# Designing a minibinder against MxaD

The target is the MxaD protein from Gammaproteobacteria.

Target sequence: MKVIKNLRYNIKHKIKICSSLILALTLLGCNSMPSATEKLSVERTLVIHAAANEVWAFTGGWTGIDNLAPTVITSILSNGNEIGSFRKVNLKGGGIVEETMVDKSETSYSYIITKSPLPLSNYTSTISVKDLGNGSSEFSWKSNFRADGVSDAEAIKVIAGLYEGSLEVLKKRYSYTNKK

Starting binder sequence: SRRERRRRLLREAPEDRLRLIESIVDEERRRLDDDDDDDDDDDADRADRGWIIESAEDYERRLRAARRNPGGNRREIRVLERALVSAAEALLRL

Folding the sequences together gives this model.
């Protein structure tokens, strides 16, 4: 009886030490655990047989982003067209996305989402048009973000679907590039 | 004096600028609430002011929350501060 009690005590003591060590290693392991919300990237591009300034006039309006997503966006409000300006993008079905412009050039702007029903966070994006010469240009819509409440694949699908839909709009508008 | 406040907005130190912005937004909220009975006003201009005021008030709340952890929220703080300057400038132009 006494030998068994001493063995149980020693086992309890060693289990306590191992539990504390395992907890400490588990906390260190949590720091090394891959994030389920790893940084994701989506980019879609289209070569358009039209001048960059003409393509930018259609694609580059801060209050004209519904040109790129006419079946998704119902209305847009904005307080300006400068770095720091923000827009409220009303979606079909009642969702609202709020975005702030953080960078701008003659044929590009960058923005971040500050409020959104979309299943993502830390979204930063750039819309741009690059002159390729010979009357051609390249439209680009790219972003970085993290999944929020959904898988990485599902978050990517949401954003890629938006961009791919926009490329279809541009293909129809410009009869997409005749250059091959 | 809207002109004087706009000039101050562009030149003030960051801490004084935020207090000025909050004052502008509070005054514009009060003016909007006083004007809600006047159907002769331009409804588009009133709607633009209302939306900008509401957004600025929300951004003020979110900025205060983000500043409770400034090291972890530096990007959000910077963006909200830019948006608030933009909101105040727009309100002073209207």
């Amino acid at each position: 009886m006494k030998v068994i009690k001493n063995l149980r005590y020693n086992i309890k003591h060693k289990i306590k030490i191992c539990s504390s060590l395992i907890l400490a290693l588990t906390l260190l392991g949590c720091n090394s655990m891959p994030s389920a919300t790893e940084k994701l990237s989506v980019e879609r591009t289209l070569v358009i047989h039209a001048a960059a300034n003409e393509v930018w006039a259609f694609t580059g309006g801060w209050t004209g982003i519904d040109n790129l997503a006419p079946t998704v966006i119902t209305s847009i409000l904005s307080n300006g067209n400068e770095i720091g300006s923000f827009r409220k993008v009303n979606l079909k079905g009642g969702g609202i996305v709020e975005e702030t412009m953080v960078d701008k050039s003659e044929t590009s702007y960058s923005y971040i989402i500050t409020k959104s029903p979309l299943p993502l966070s830390n979204y930063t994006s750039t819309i741009s048009v690059k002159d390729l010469g010979n009357g051609s240009s390249e439209f680009s819509w790219k972003s970085n973000f993290r999944a929020d409440g959904v898988s990485d694949a599902e978050a990517i699908k949401v954003i890629a679907g938006l961009y791919e839909g926009s490329l279809e709009v541009l293909k129809k508008r410009y009869s997409y590039t005749n250059k091959k | 004096s809207r002109r004087e406040r706009r000039r101050r907005l562009l030149r003030e130190a960051p801490e004084d600028r935020l207090r000025l912005i909050e004052s502008i937004v509070d005054e514009e909220r009060r003016r909007l609430d006083d004007d809600d009975d006047d159907d002769d006003d331009d409804d588009a201009d009133r709607a633009d002011r209302g939306w900008i005021i509401e957004s600025a008030e929300d951004y003020e709340r979110r900025l205060r929350a983000a500043r409770r952890n400034p090291g972890g929220n530096r990007r959000e703080i910077r963006v909200l501060e830019r948006a608030l300057v933009s909101a105040a400038e727009a309100l002073l132009r209207l």

All structures and effects described here were computed by a structure prediction model, not measured, and real binding may differ.

## Contacts near target Asn79 and Thr100

Design 1 made the change I52L in helix 3 of the binder, where Ile52 rested against target Asn79. Predicted affinity decreased sharply relative to the starting design, and the model could not place the binder on the target with confidence. Leucine is as large and as hydrophobic as isoleucine but branches one carbon farther from the backbone, so the site may be sensitive to side-chain shape. The change was not kept.

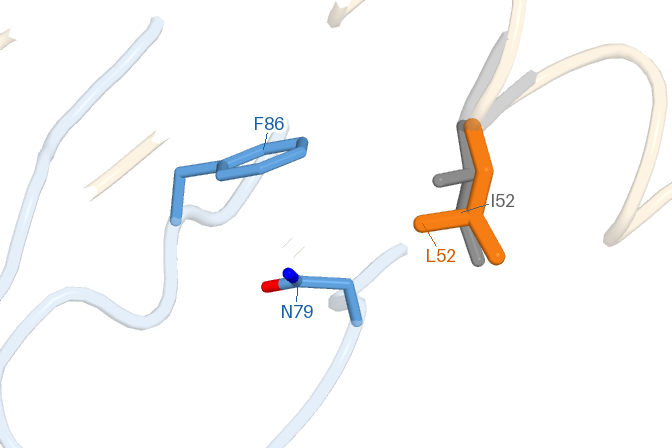
I52L laid onto the earlier design's pose, with the old side chain in gray, the new one in orange and target residues Asn79 and Phe86 in blue. These views use one predicted model apiece and draw its polar contacts as dashes; the text goes by what most predictions agree on, which may be fewer bonds.

Design 2 introduced V79M in binder helix 4, replacing a valine that lay against target Thr100. The result was a large predicted loss, again without a reliable binding pose. Methionine is longer and more flexible than valine, and it may not have fitted a space suited to a compact side chain. The starting design remained the best so far.

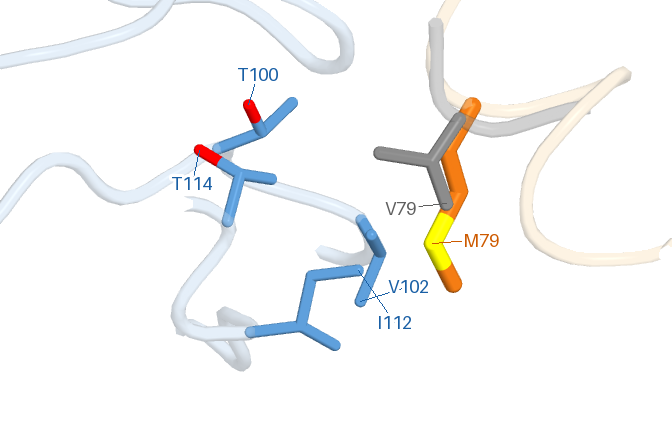
V79M laid onto the earlier design's pose, with target Thr100, Val102, Ile112 and Thr114.

## Helix 3 opposite target Phe86 and Glu98

Design 3 combined Y59N and R62E in binder helix 3. Tyr59 had leaned on target Phe86 and formed a hydrogen bond with target Glu98, while Arg62 had hydrogen-bonded to the backbone of target Thr114. This design was expected to be a much weaker binder and was set aside. Its placement on the target was uncertain. Asparagine lacks an aromatic ring to lay against Phe86, and glutamate cannot donate a hydrogen bond as arginine does, so either change or both could have been responsible.

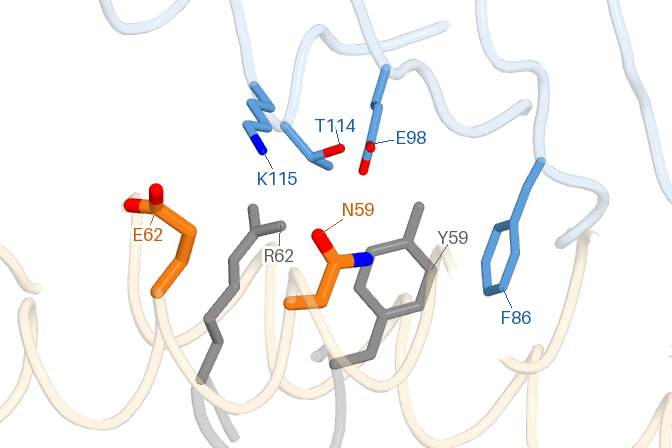
Y59N and R62E, with target Phe86, Glu98, Thr114 and Lys115.

Design 4 carried Y59H alone, replacing the same tyrosine between target Phe86 and Glu98. Computed binding went down, and Tyr59 was retained. His59 still met Phe86, but its hydrogen bond went to target Thr100 instead of Glu98. Elsewhere, binder Val79 shifted from target Thr100 to Val102, binder Trp51 reached target Arg87, and binder Ala83 met Phe86. Binder Arg75 lost its hydrogen bond to target Thr124, and binder Asp58 no longer sat near the like charge of Glu98. These mixed shifts did not clearly explain the loss, although the smaller, more polar histidine ring may be a poorer partner for Phe86.

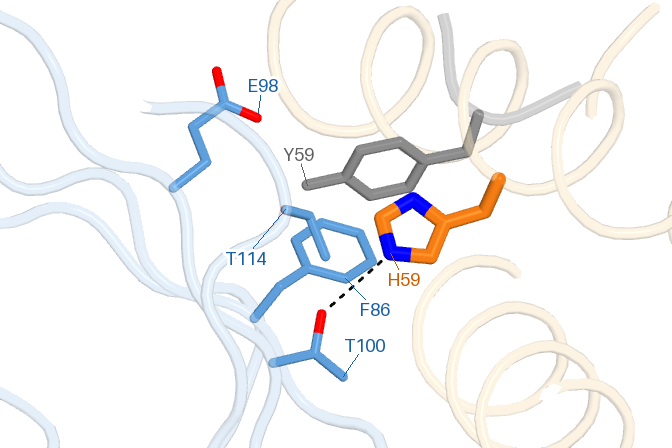
Y59H, with target Phe86, Glu98, Thr100 and Thr114.

Design 5 placed tryptophan at this position (Y59W), again in place of the tyrosine that touched target Phe86 and Glu98. The change was predicted to diminish binding greatly and was dropped. No dependable pose emerged. The fused rings of tryptophan may be too bulky here, which, together with the histidine result, suggested that being aromatic was not enough and that ring size and polarity mattered.

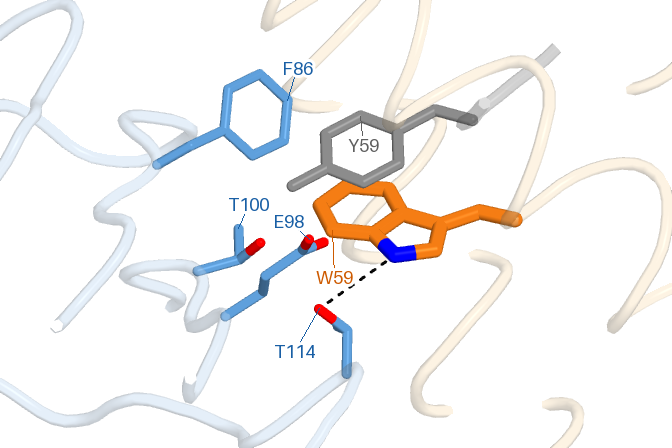
Y59W, with target Phe86, Glu98, Thr100 and Thr114.

## The edge along target Ser78 and Asn79

Design 6 made the change R93Y in the loop at the binder's C-terminus, where Arg93 only grazed target Asn79. Predicted affinity decreased steeply, and the model did not settle on a binding arrangement. So light a contact does not explain a loss of this size. The starting design was still the best so far.

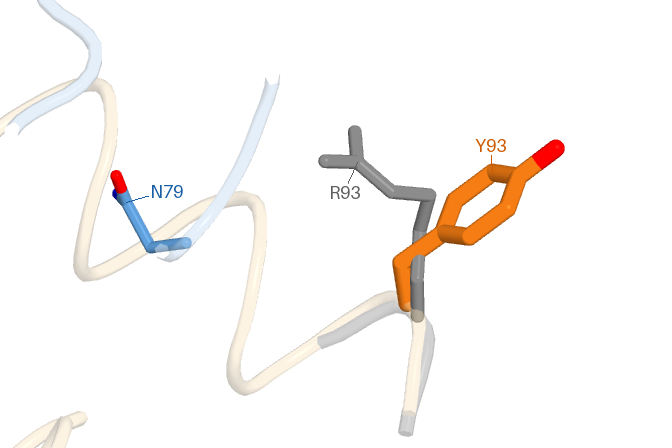
R93Y laid onto the earlier design's pose, with target Asn79.

Design 7 introduced A90S in binder helix 4, at an alanine that just brushed target Asn79. This gave a predicted gain, and the design became the best so far. Ser90 hydrogen-bonded to both the backbone and the side chain of Asn79, while the bond between binder Arg75 and target Thr124 disappeared. Serine adds a hydroxyl with little extra bulk, which probably let it satisfy nearby polar groups on the target without crowding them.

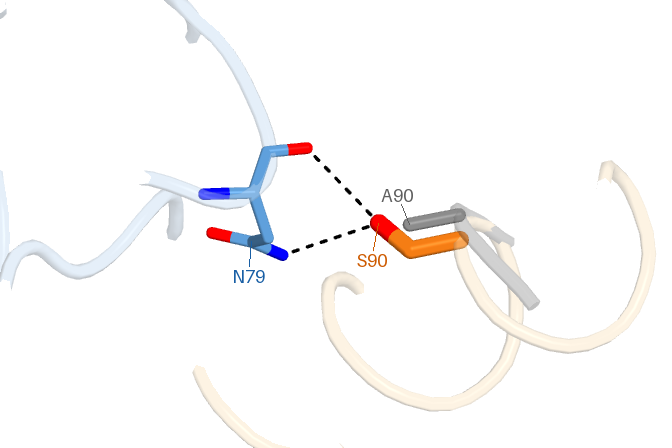
A90S, with target Asn79.

Design 8 added D48L to the Ser90 design. Asp48, in binder helix 3, had made no consistent contact with the target. Computed binding went up, and Leu48 was carried forward. The leucine touched target Ser78 only lightly, and binder Trp51, about one helical turn away, gained a contact with target Arg87. The benefit may have been indirect: leucine favors a helix more than aspartate does, and it could have steadied the segment that presents Trp51.

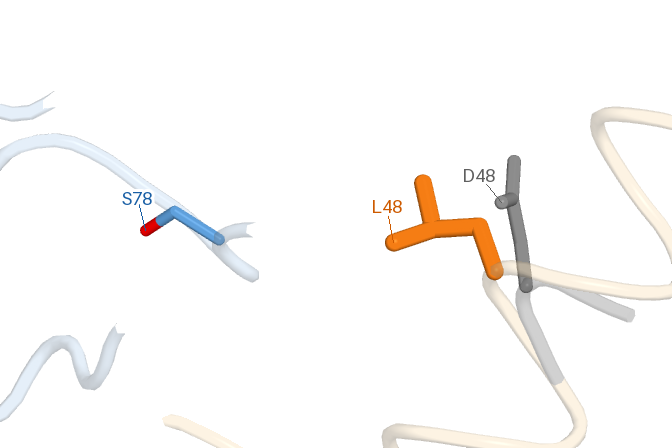
D48L, with target Ser78.

Design 9 combined I52E, V79T and R93H. In the best design so far, binder Ile52 lay against target Asn79, binder Val79 against target Thr100 and Ile112, and binder Arg93 at the fringe of target Glu82. A large predicted loss followed, with no trustworthy pose, and none of the changes was kept. Glutamate put a charge at a position used for hydrophobic contact, and threonine kept the shape of valine while making it polar. Either could have been costly, but their effects could not be separated from each other or from that of His93.

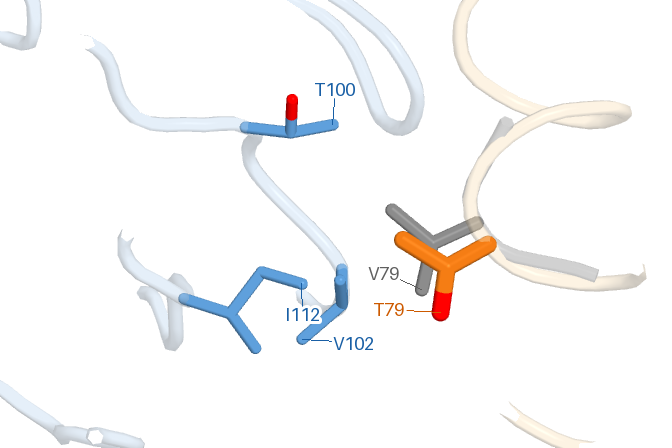
V79T laid onto the earlier design's pose, with target Thr100, Val102 and Ile112.

## Helices 1 and 2 and the face over target Phe86

Design 10 made the change E28N in binder helix 2, at a glutamate with no stable target contact. Predicted affinity was essentially unchanged. Asn28 also stayed clear of the target, which probably explained why removing the charge mattered so little. The best design so far kept Glu28.

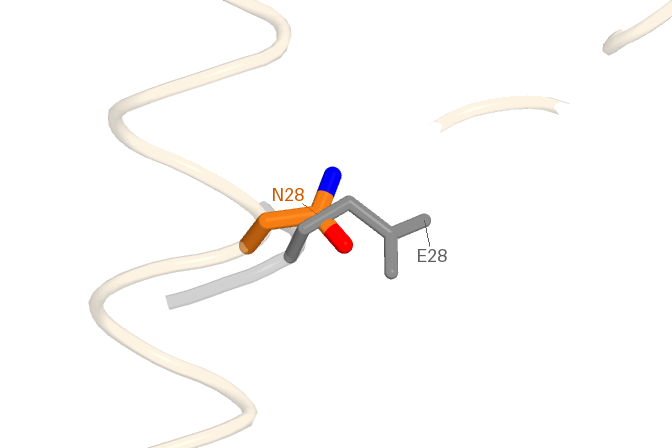
E28N, with no target residue close enough to be drawn.

Design 11 paired R6F with Y59F. Arg6, in binder helix 1, had not engaged the target, whereas Tyr59 still contacted target Phe86 and hydrogen-bonded to target Glu98. The design was expected to be a stronger binder than the best so far and took its place. Phe6 remained away from the target, and Phe59 kept the contact with Phe86 while giving up the hydrogen bond. Binder Arg93 gained a hydrogen bond to the backbone of target Asn79, and binder Arg82 lost its bond to the backbone of target Val102.

The tyrosine hydroxyl therefore appeared dispensable. A six-membered, nonpolar ring at position 59 would fit the results with asparagine, histidine and tryptophan as well. Y59F was never tested alone, however, so a contribution from R6F could not be excluded.

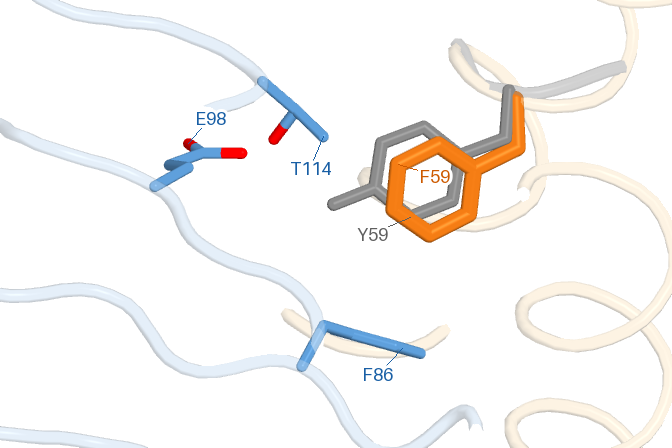
Y59F, with target Phe86, Glu98 and Thr114.

Design 12 reversed a charge in binder helix 1 with R5E, at an arginine that had no lasting contact with the target. Computed binding stayed about level, and the change was not adopted. Glu5 made no steady contact either, so this position probably lay too far from the interface for its charge to matter.

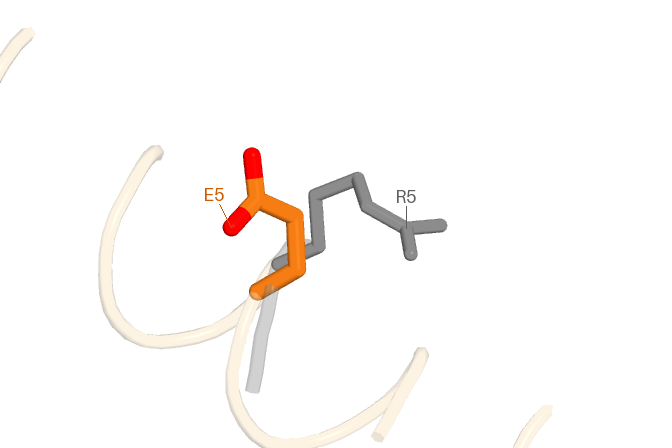
R5E, with no target residue close enough to be drawn.

Design 13 combined G50A and S55T in binder helix 3 with E89R in helix 4. Ser55 had sat against target Phe86, while Gly50 and Glu89 had no regular partner on the target. Together the changes were predicted to boost binding, and all three entered the new best design so far. Arg89 formed a salt bridge with target Glu82, Thr55 stayed on Phe86, and Ala50 remained out of contact. Binder Ile52 now also reached Phe86, binder Phe59 reached target Thr114, and binder Ser86 hydrogen-bonded to Glu82. Binder Val79 left target Thr100, and binder Arg93 lost its bond to the backbone of target Asn79.

Each change offered a plausible benefit, though none was isolated. Arginine supplied a charge complementary to Glu82, threonine added a methyl group beside an aromatic ring, and alanine generally stabilizes a helix better than glycine.

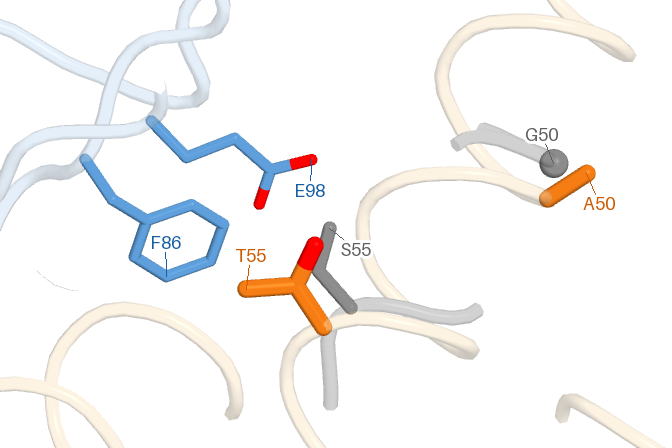
S55T and G50A, with target Phe86 and Glu98.

## Helix 4 against target Gly84 and Phe86

Design 14 brought together I52E, A83F and S86K. Binder Ile52 had contacted target Asn79 and Phe86, and binder Ala83 had lightly touched target Gly84, Phe86 and Thr100. Binder Ser86 had nestled against Gly84 and hydrogen-bonded to Asn79 and target Glu82. Computed binding went down steeply, no convincing pose was found, and the changes were discarded. Phenylalanine and lysine probably needed more room than this close approach allowed, even though lysine could in principle pair with Glu82. I52E had also been part of the loss in design 9, but its own share remained unknown.

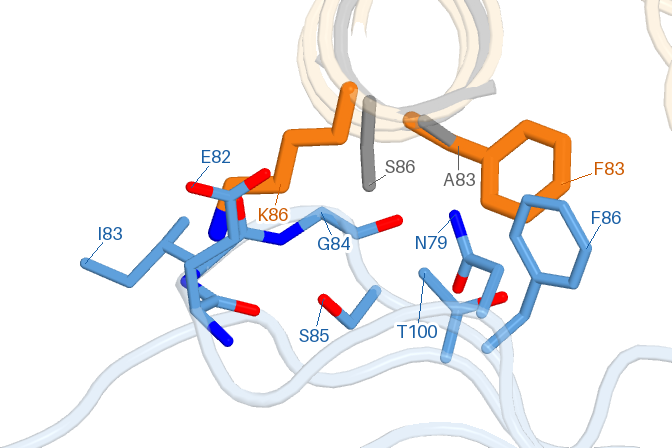
S86K and A83F laid onto the earlier design's pose, with target Asn79, Glu82, Ile83, Gly84, Ser85, Phe86 and Thr100.

Design 15 combined F59H, S86R and A87F. Binder Phe59 had rested on target Phe86 and Thr114, and binder Ala87 on Phe86, while binder Ser86 had lain against target Gly84 and bonded to target Asn79 and Glu82. The design was expected to be a far weaker binder than the best so far and was not taken forward. The model could not dock it reliably. Histidine at position 59 had already been unfavorable relative to tyrosine, and the two large side chains in helix 4 may have held the binder off the target. The loss could not be assigned to any one change.

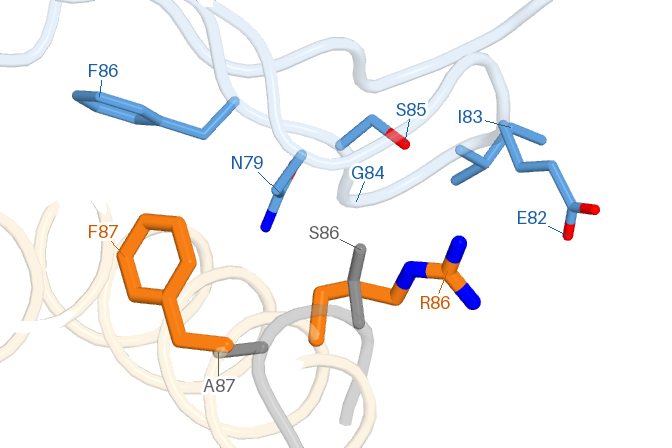
S86R and A87F, with target Asn79, Glu82, Ile83, Gly84, Ser85 and Phe86.

## The interface as a whole

Design 13 was the best overall, carrying R6F, D48L, G50A, S55T, Y59F, E89R and A90S. Its interface was modelled with confidence, and it was expected to be a much stronger binder than the starting design.

Final binder sequence: SRRERFRRLLREAPEDRLRLIESIVDEERRRLDDDDDDDDDDDADRALRAWIIETAEDFERRLRAARRNPGGNRREIRVLERALVSAARSLLRL

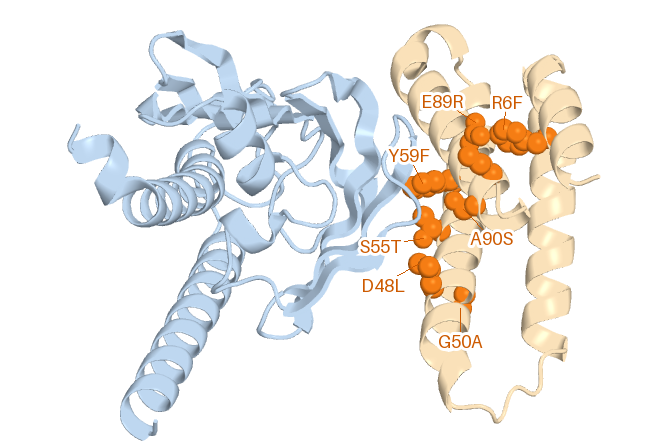
The final complex, with the target in pale blue, the binder in pale orange and the side chains that differ from the start as orange spheres.

The predictions favored a binder that surrounds target Phe86 with closely fitting, largely nonpolar side chains, here Trp51, Ile52, Thr55, Phe59 and Ala87. Binder Trp51 also spanned target Leu77, Ser78, Arg87 and Lys88 and hydrogen-bonded to Glu98, although it was never varied. Position 59 did best with a phenylalanine or tyrosine ring. Compact, β-branched hydrophobic residues were preferred at position 52 and at position 79, where valine met target Val102 and Ile112. Leucine was favored over aspartate at position 48.

On the polar side of the site, the predictions favored small hydrogen-bonding residues, with binder Ser86 and Ser90 engaging target Asn79. The best design also placed a positive charge, Arg89, beside target Glu82, and retained Arg62 as a donor to the backbone of target Thr114. Single changes at the outlying binder positions 5 and 28 made little difference.

The predictions argued against leucine at binder position 52, methionine at 79, histidine or tryptophan at 59 and, for unclear reasons, tyrosine at 93. On evidence from combined changes only, they also argued against a negative charge at 52 or 62, polar residues at 79, and bulky side chains at 83, 86 and 87, where helix 4 runs close to the target.